Side-chain replacements in a minibinder against an integrase SAM-like domain protein

The surface this binder covers is built from helices and the loops beside them, and it mixes exposed aromatic rings with acidic and basic side chains and stretches of accessible backbone. It belongs to an integrase SAM-like N-terminal domain-containing protein from Acidobacteriota, and the sequence used may be just one domain. The 68-residue binder meets it mainly through its first two helices.

Target sequence: MARTIFQTKTSSINRATKAVAATDVSAYCPDLDTWPRSWMGLEKDLPAGEQLLACFRPFIEHLASSTLSRKTIRRHVDNLWMLGGEIIRGLHYDPSLRKMPADRLLRNVIHEDGGPLVHNGSEEQQRSFDSTCRKFHRFLTQSQR

Starting binder: SKVDYLISFLKDKAKILAKIHGFNKEELRKLVKEQLEFIAPDFFLTDEEVEFIMKEMEKSIEKLMEQQ

Folding the sequences together gives this model.
Amino acid sequence: MARTIFQTKTSSINRATKAVAATDVSAYCPDLDTWPRSWMGLEKDLPAGEQLLACFRPFIEHLASSTLSRKTIRRHVDNLWMLGGEIIRGLHYDPSLRKMPADRLLRNVIHEDGGPLVHNGSEEQQRSFDSTCRKFHRFLTQSQR
Amino acid sequence: SKVDYLISFLKDKAKILAKIHGFNKEELRKLVKEQLEFIAPDFFLTDEEVEFIMKEMEKSIEKLMEQQ
């Protein structure tokens, strides 16, 4: 059965308590575990989304523990959600990508110079999105050393 | 804005599900509502922003299904 998400997700008191006590990640994305379902079009998108979230989580934790301002961290987290959305949307245009591990999907779309084109993004939104993708690429590269 | 991006994202998802996977209007409406409820907390959307997105998506779904 898919997550019973709305009931768990709508427990504002529980989420707020968890955010304060844990790692500050919940302050920026209180329902991070719902991202795979928020991206999916079909149930068969869930495994890729869950693997992608597993790739994102260490980076989100890294951002949350950094000296960046709260506003900057929230901007990066919003952009990460958009990145996941773009990747999962891509599976519908090229179904062969469903066979690819999520860490390879991710490395195929983010580069030292940025990430994919974001639908209906302004030049400013695209620059912000690319900045997040560059930071994530750097994080992944440094983690492999 | 992020509201505009979310509308664009949801519109594209609805189009894919209708055209490629045969979703009808009621299935699309239910999906969009559920997806928006997942997105709203992590984007810190106000109730007014959520209502605006739902209204825009209802128009988009009606238009999309007229083309079917």

All structures and changes in binding here come from computation, and none has been measured. Each design is made from, and compared with, the best sequence so far, which we call the parent. Replacements are always in the binder.

We begin with p.Ile16Val, in the first helix, where the isoleucine rests against the target's His92 and Tyr93. Predicted affinity hardly moves, and the starting sequence remains the parent. Valine keeps His92 but no longer reaches Tyr93, so a slightly smaller hydrophobic side chain seems adequate.

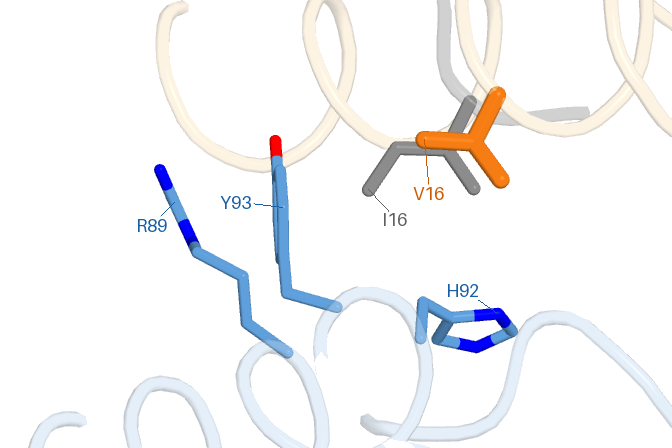
The p.Ile16Val replacement, with the old side chain gray, the new one orange, and target residues Arg89, His92 and Tyr93 blue. Each close-up shows one of several predicted models, with close polar atoms joined by dashes; the description keeps to bonds found in a majority of the models.

The next design, p.Phe38Asp + p.Phe43Val, alters the second helix. Phe38 lies across the target's Thr34, Arg37 and Ser38, and Phe43 against its Asp78 and Trp81. Predicted affinity falls, and neither replacement is kept. Asp38 touches only the serine and Val43 only the tryptophan. Lost ring surface is a plausible cause, though we cannot divide the blame between the two.

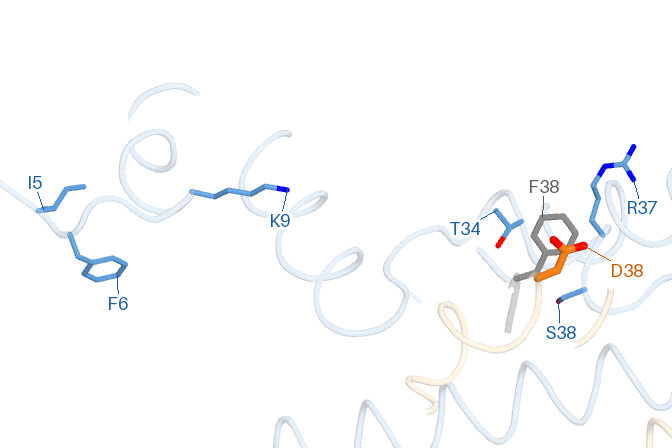
The p.Phe38Asp replacement near target Thr34, Arg37 and Ser38.

In p.Leu17Met, the original first-helix leucine sits on a target loop at Gly41 and Leu42. Here predicted affinity rises, and this design becomes the parent. Methionine touches the same residues, so the contacts do not explain the gain. Its flexible, unbranched chain may simply fit the loop more comfortably.

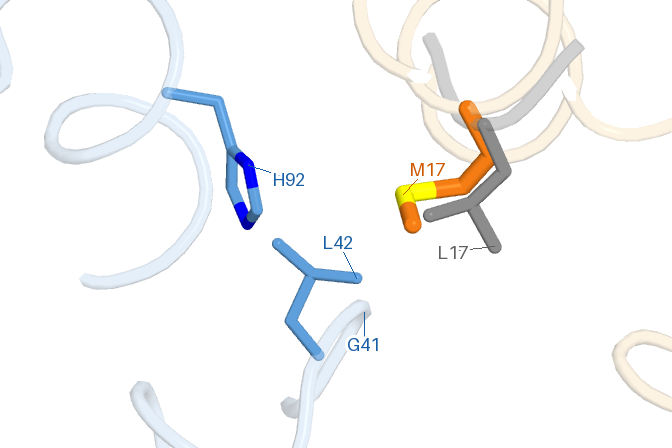
The p.Leu17Met replacement beside target Gly41, Leu42 and His92.

With p.Asp42Arg we reverse a charge in the second helix. The aspartate lies against the target's Cys29 and Asp31 and hydrogen-bonds to Trp35 and nearby backbone, which puts its negative charge close to that of Asp31. The result is a rise in predicted affinity, and the arginine is carried forward. It forms salt bridges with the target's Asp31 and Asp78, lies along Trp35 and Trp81, and hydrogen-bonds to the backbone of Tyr28. Turning repulsion into attraction probably outweighs the few contacts lost by the binder's Tyr5 and Phe9.

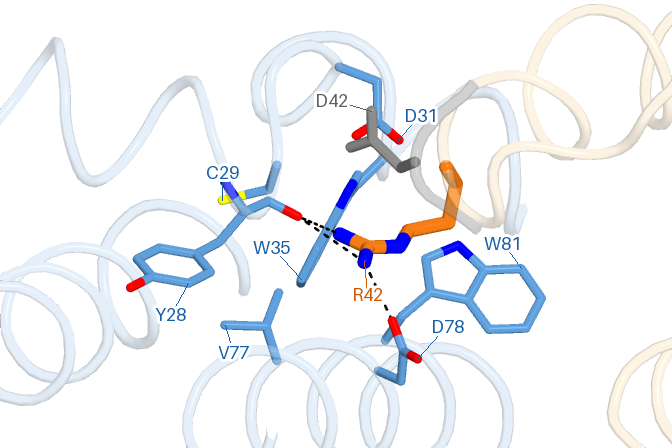
The p.Asp42Arg replacement among target Tyr28, Asp31, Trp35, Asp78 and Trp81.

Next door, p.Pro41Ile replaces a proline that has no consistent contact with the target. Predicted affinity is essentially unchanged, so the proline stays. Isoleucine only grazes the target's Asp31, which suggests that this position is peripheral.

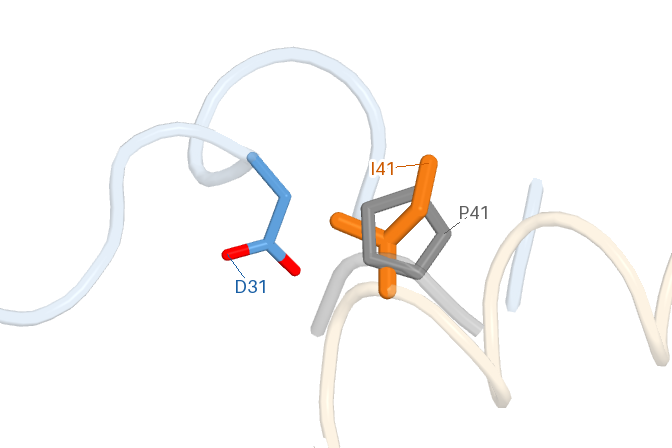
The p.Pro41Ile replacement next to target Asp31.

The design p.Ile20Met + p.Gln35Lys changes both helices. Ile20 leans on the target's Tyr93, while Gln35 lies against its Ser38 and hydrogen-bonds to the backbone of Arg37 and Met40. Predicted affinity rises, and both replacements enter the parent. Met20 reaches His92 as well as Tyr93, and Lys35 retains the glutamine's contacts. Wider coverage of the rings could help, as could a positive charge near backbone carbonyls, but neither replacement is tested alone.

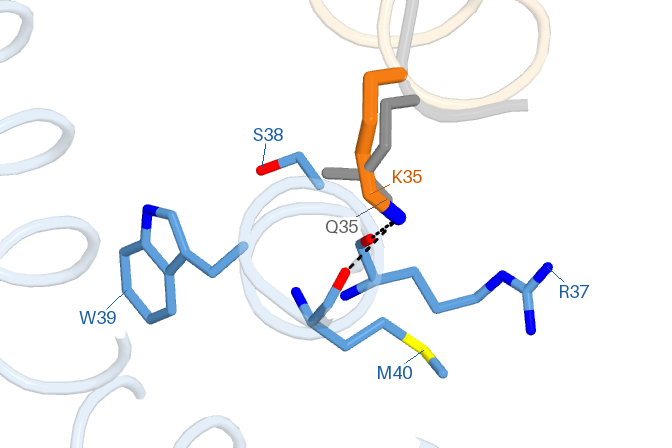
The p.Gln35Lys replacement beside target Arg37, Ser38, Trp39 and Met40.

We return to the isoleucine on the target's His92 and Tyr93 with p.Ile16Glu. Predicted affinity falls sharply, and the parent stands. Glutamate touches only Tyr93, and the binder's Met17 loses the contact it has by now made with His92. Since valine is tolerated, the likely trouble is a carboxylate, costly to strip of water, in a spot that suits hydrocarbon.

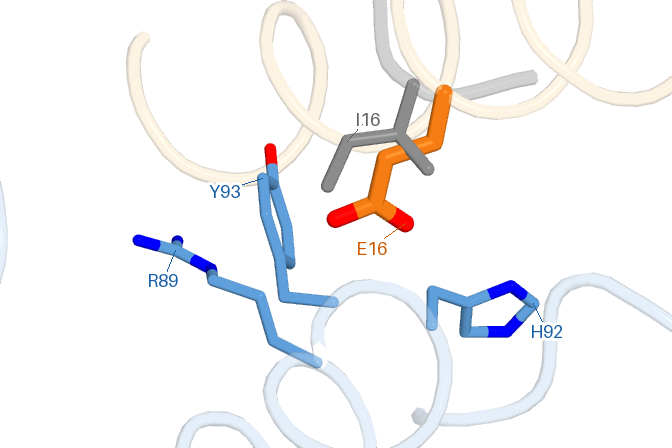
The p.Ile16Glu replacement near target Arg89, His92 and Tyr93.

In p.Phe9Met, the ring being replaced extends from the first helix to the target's Trp81. There is no real change in predicted affinity, and Phe9 is retained. Methionine also rests on Trp81, so this contact apparently does not require an aromatic partner.

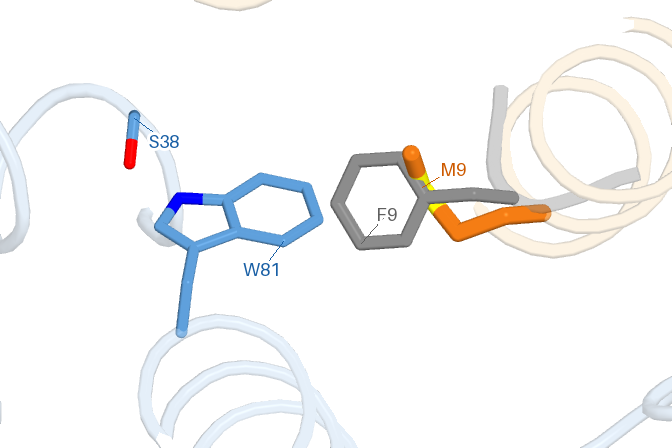
The p.Phe9Met replacement with target Ser38 and Trp81.

Then comes p.Met20Glu, at the methionine covering the target's His92 and Tyr93. A steep fall in predicted affinity rules it out. Glutamate finds no lasting contact, and the binder's Met17 and Phe23 come away from the target's His92 and Leu42, respectively. As at position 16, a charge seems a poor substitute for a hydrophobic cover over these rings.

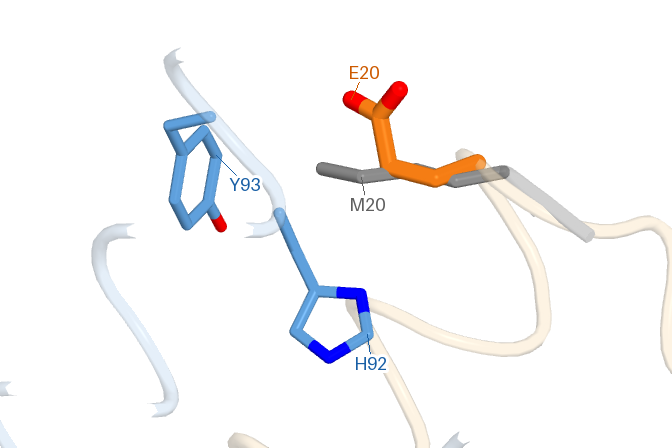
The p.Met20Glu replacement beside target His92 and Tyr93.

The replacement p.Asp12His takes a first-helix aspartate that lies against the target's Arg89 and forms a salt bridge with it. Predicted affinity falls a long way, and the parent keeps Asp12. Histidine touches Arg89 and Tyr93 and hydrogen-bonds to His92, but the salt bridge is gone. The binder's Ile16 also loses Tyr93, and Met20 loses both rings. The new contacts probably cannot repay the missing charge pair and the disturbed packing.

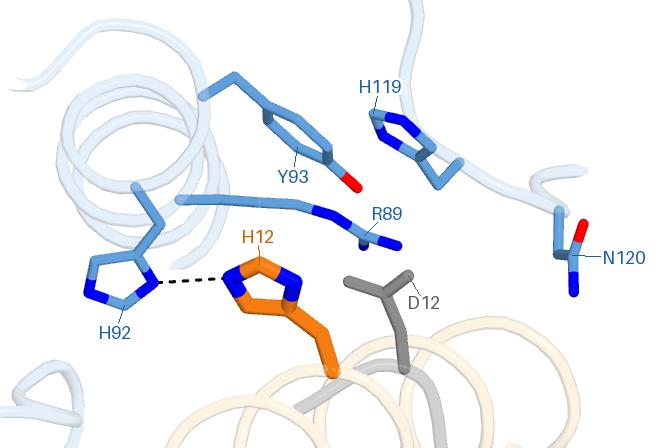
The p.Asp12His replacement among target Arg89, His92 and Tyr93.

With p.Phe9Val we revisit the phenylalanine on the target's Trp81. Predicted affinity holds about level, and the parent is unchanged. Valine makes no steady contact at all, so the packing at this position seems to contribute little.

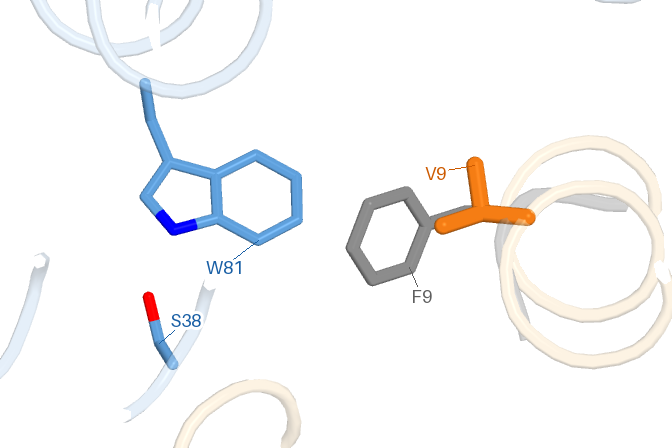
The p.Phe9Val replacement near target Ser38 and Trp81.

In p.Ser8Asp + p.Asp12His, the serine sits against the target's Asn120, and the aspartate, a helical turn away, pairs with its Arg89. Predicted affinity again falls heavily, and the design is set aside. Asp8 takes over the salt bridge to Arg89, while His12 packs and hydrogen-bonds against His92 and Tyr93. The binder's Ile16 and Met17 both lose packing. A bridge from a different position evidently does not rescue the histidine.

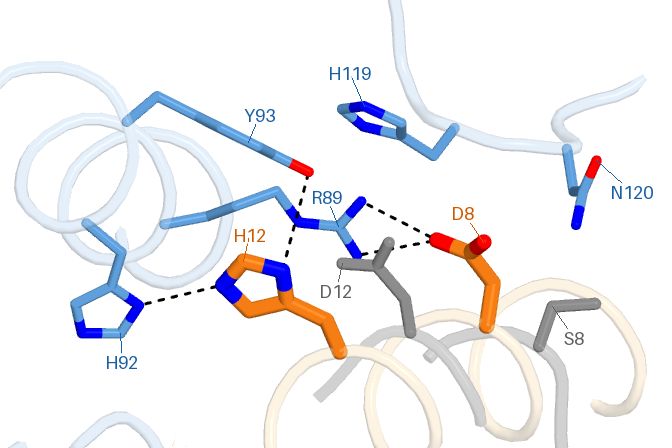
The p.Ser8Asp + p.Asp12His replacements with target Arg89, His92, Tyr93 and Asn120.

On its own, p.Ser8Asp replaces the serine next to the target's Asn120 and leaves Asp12 in place. Predicted affinity falls, so Ser8 stays. Asp8 keeps Asn120 and again bridges to Arg89, but the binder's Met17, Met20 and His21 all lose contact with His92. The added bridge may draw the helix into a position that fits less well farther along.

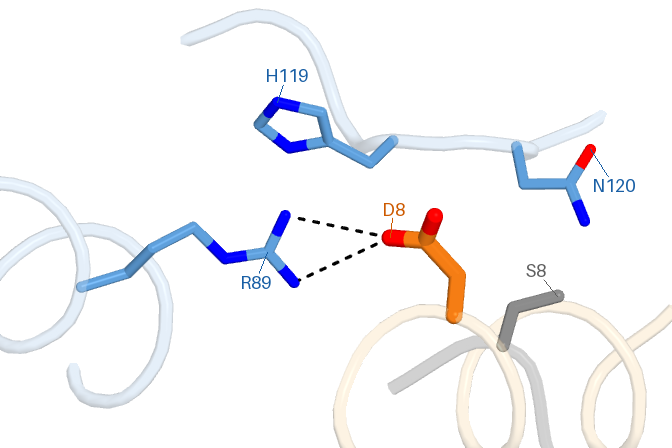
The p.Ser8Asp replacement near target Arg89, His119 and Asn120.

Next, p.Arg42Lys exchanges the arginine that bridges the target's Asp31 and Asp78 and lies along Trp35 and Trp81. The two are about equal in predicted affinity, and arginine remains in the parent. Lysine gives up Asp31 but keeps the Asp78 bridge and both tryptophans. Given the earlier comparison with aspartate, what seems to matter is a positive charge on a long side chain.

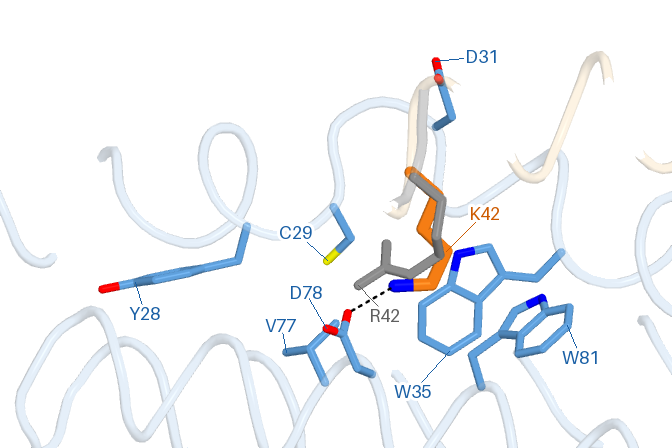
The p.Arg42Lys replacement among target Asp31, Trp35, Asp78 and Trp81.

In p.Lys13His + p.Leu31His, the first-helix lysine hydrogen-bonds to the backbone of the target's Trp39, and the second-helix leucine just brushes its Met40 and Gly41. Predicted affinity falls markedly, and both replacements are dropped. His13 only skims Trp39 through Gly41, without the hydrogen bond. His31 settles on Gly41, and the binder's Lys35 shifts to other backbone partners. Losing the lysine's bond may be costly, but either histidine could be responsible.

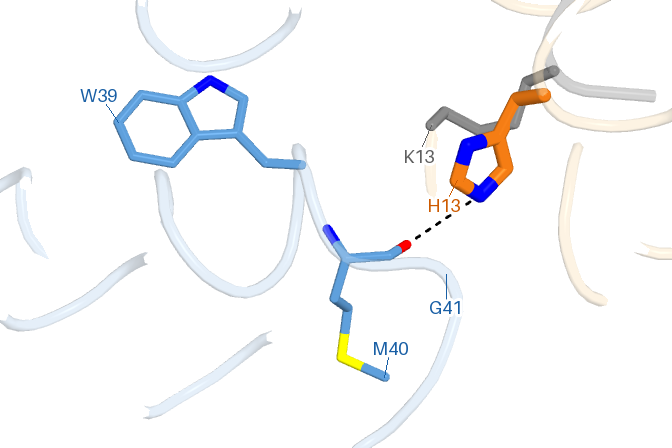
The p.Lys13His replacement beside target Trp39, Met40 and Gly41.

With p.Phe38Met, only the ring lying over the target's Thr34, Arg37 and Ser38 is replaced. The fall in predicted affinity is large, and Phe38 stays. Methionine touches the same residues, yet across the interface the binder's Met17 loses Leu42 and His92, and Met20 loses His92. The flat, rigid ring may seat the whole binder in a way that a flexible chain cannot.

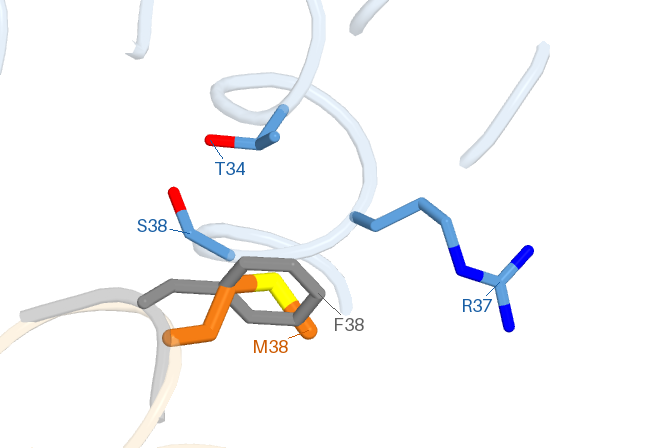
The p.Phe38Met replacement over target Thr34, Arg37 and Ser38.

The design p.Phe9Trp enlarges the ring that meets the target's Trp81. Predicted affinity is much as before, and the parent does not change. Tryptophan rests on Trp81 and gains no other partner. Together with methionine and valine, it suggests that side-chain size matters little here.

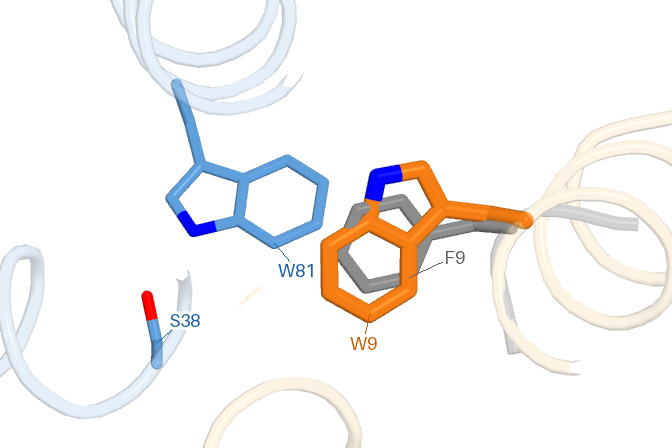
The p.Phe9Trp replacement with target Ser38 and Trp81.

In p.Phe38Leu + p.Phe44Tyr, we replace the ring on the target's Thr34, Arg37 and Ser38, along with a ring in the loop after the second helix that touches its Arg74. Predicted affinity falls steeply, and neither is adopted. Leu38 keeps the same neighbors and Tyr44 adds a hydrogen bond to Arg74, but the binder's Ile16 and Met17 lose packing. The resemblance to p.Phe38Met points toward position 38, although the tyrosine's effect is not separated.

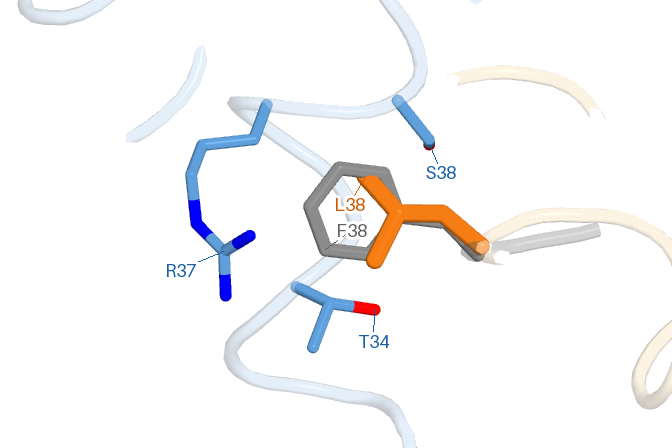
The p.Phe38Leu replacement over target Thr34, Arg37 and Ser38.

The pair p.Lys13His + p.Ile16Val changes the lysine bonded to the backbone of the target's Trp39 and the isoleucine on its His92 and Tyr93. Predicted affinity falls far below that of the parent, which is retained. Val16 still touches both rings, whereas His13 makes only glancing contacts and no backbone hydrogen bond. Valine alone is neutral in the starting sequence, so histidine is the likelier cause, though it is never tried singly.

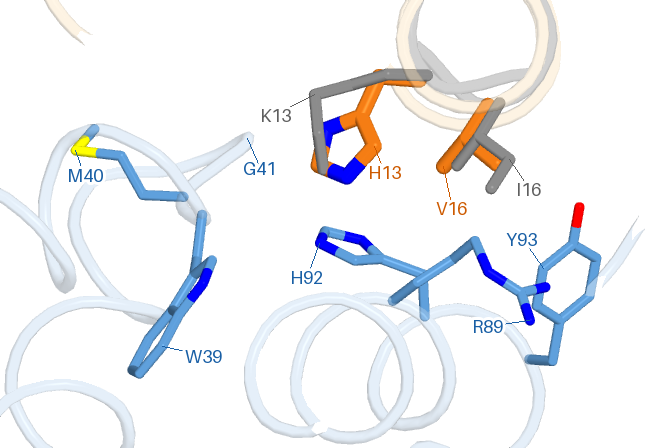
The p.Lys13His + p.Ile16Val replacements with target Trp39, Met40, Gly41, His92 and Tyr93.

The best design overall is therefore p.Leu17Met + p.Ile20Met + p.Gln35Lys + p.Asp42Arg. Its predicted affinity is far above that of the starting binder, and its interface is modelled with confidence.

Final binder: SKVDYLISFLKDKAKIMAKMHGFNKEELRKLVKEKLEFIAPRFFLTDEEVEFIMKEMEKSIEKLMEQQ

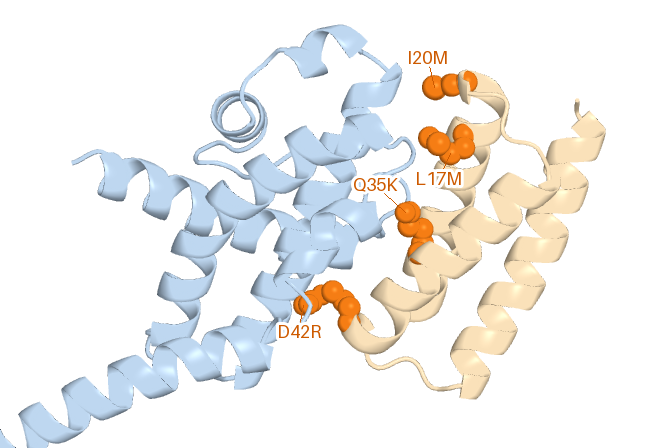
The whole final complex, with the target pale blue, the binder pale orange, and side chains that differ from the start as orange spheres.

For this target, the predictions favor two well-placed charges on the binder: a long, positive side chain, arginine or lysine, at position 42 beside the target's Asp31 and Asp78, and aspartate at position 12 facing its Arg89. They also favor a hydrophobic cover over the target's His92, Tyr93 and Leu42, supplied by isoleucine or valine at position 16 and methionines at 17 and 20. Position 38 is best left as phenylalanine. Lysines at 13 and 35 suit the target backbone from Arg37 to Met40, although the evidence for them, as for keeping Phe43 and Phe44, comes only from paired replacements. Position 9 accepts hydrophobic residues of varied size, and position 41 takes proline or isoleucine.

The predictions argue against acidic residues at binder positions 8, 16, 20 and 42, against histidine at 12 and probably 13, and against giving up the ring at 38. A new salt bridge or hydrogen bond is not enough in itself, since several designs gain one while losing packing around the target's His92 and Tyr93, and their predicted affinity falls.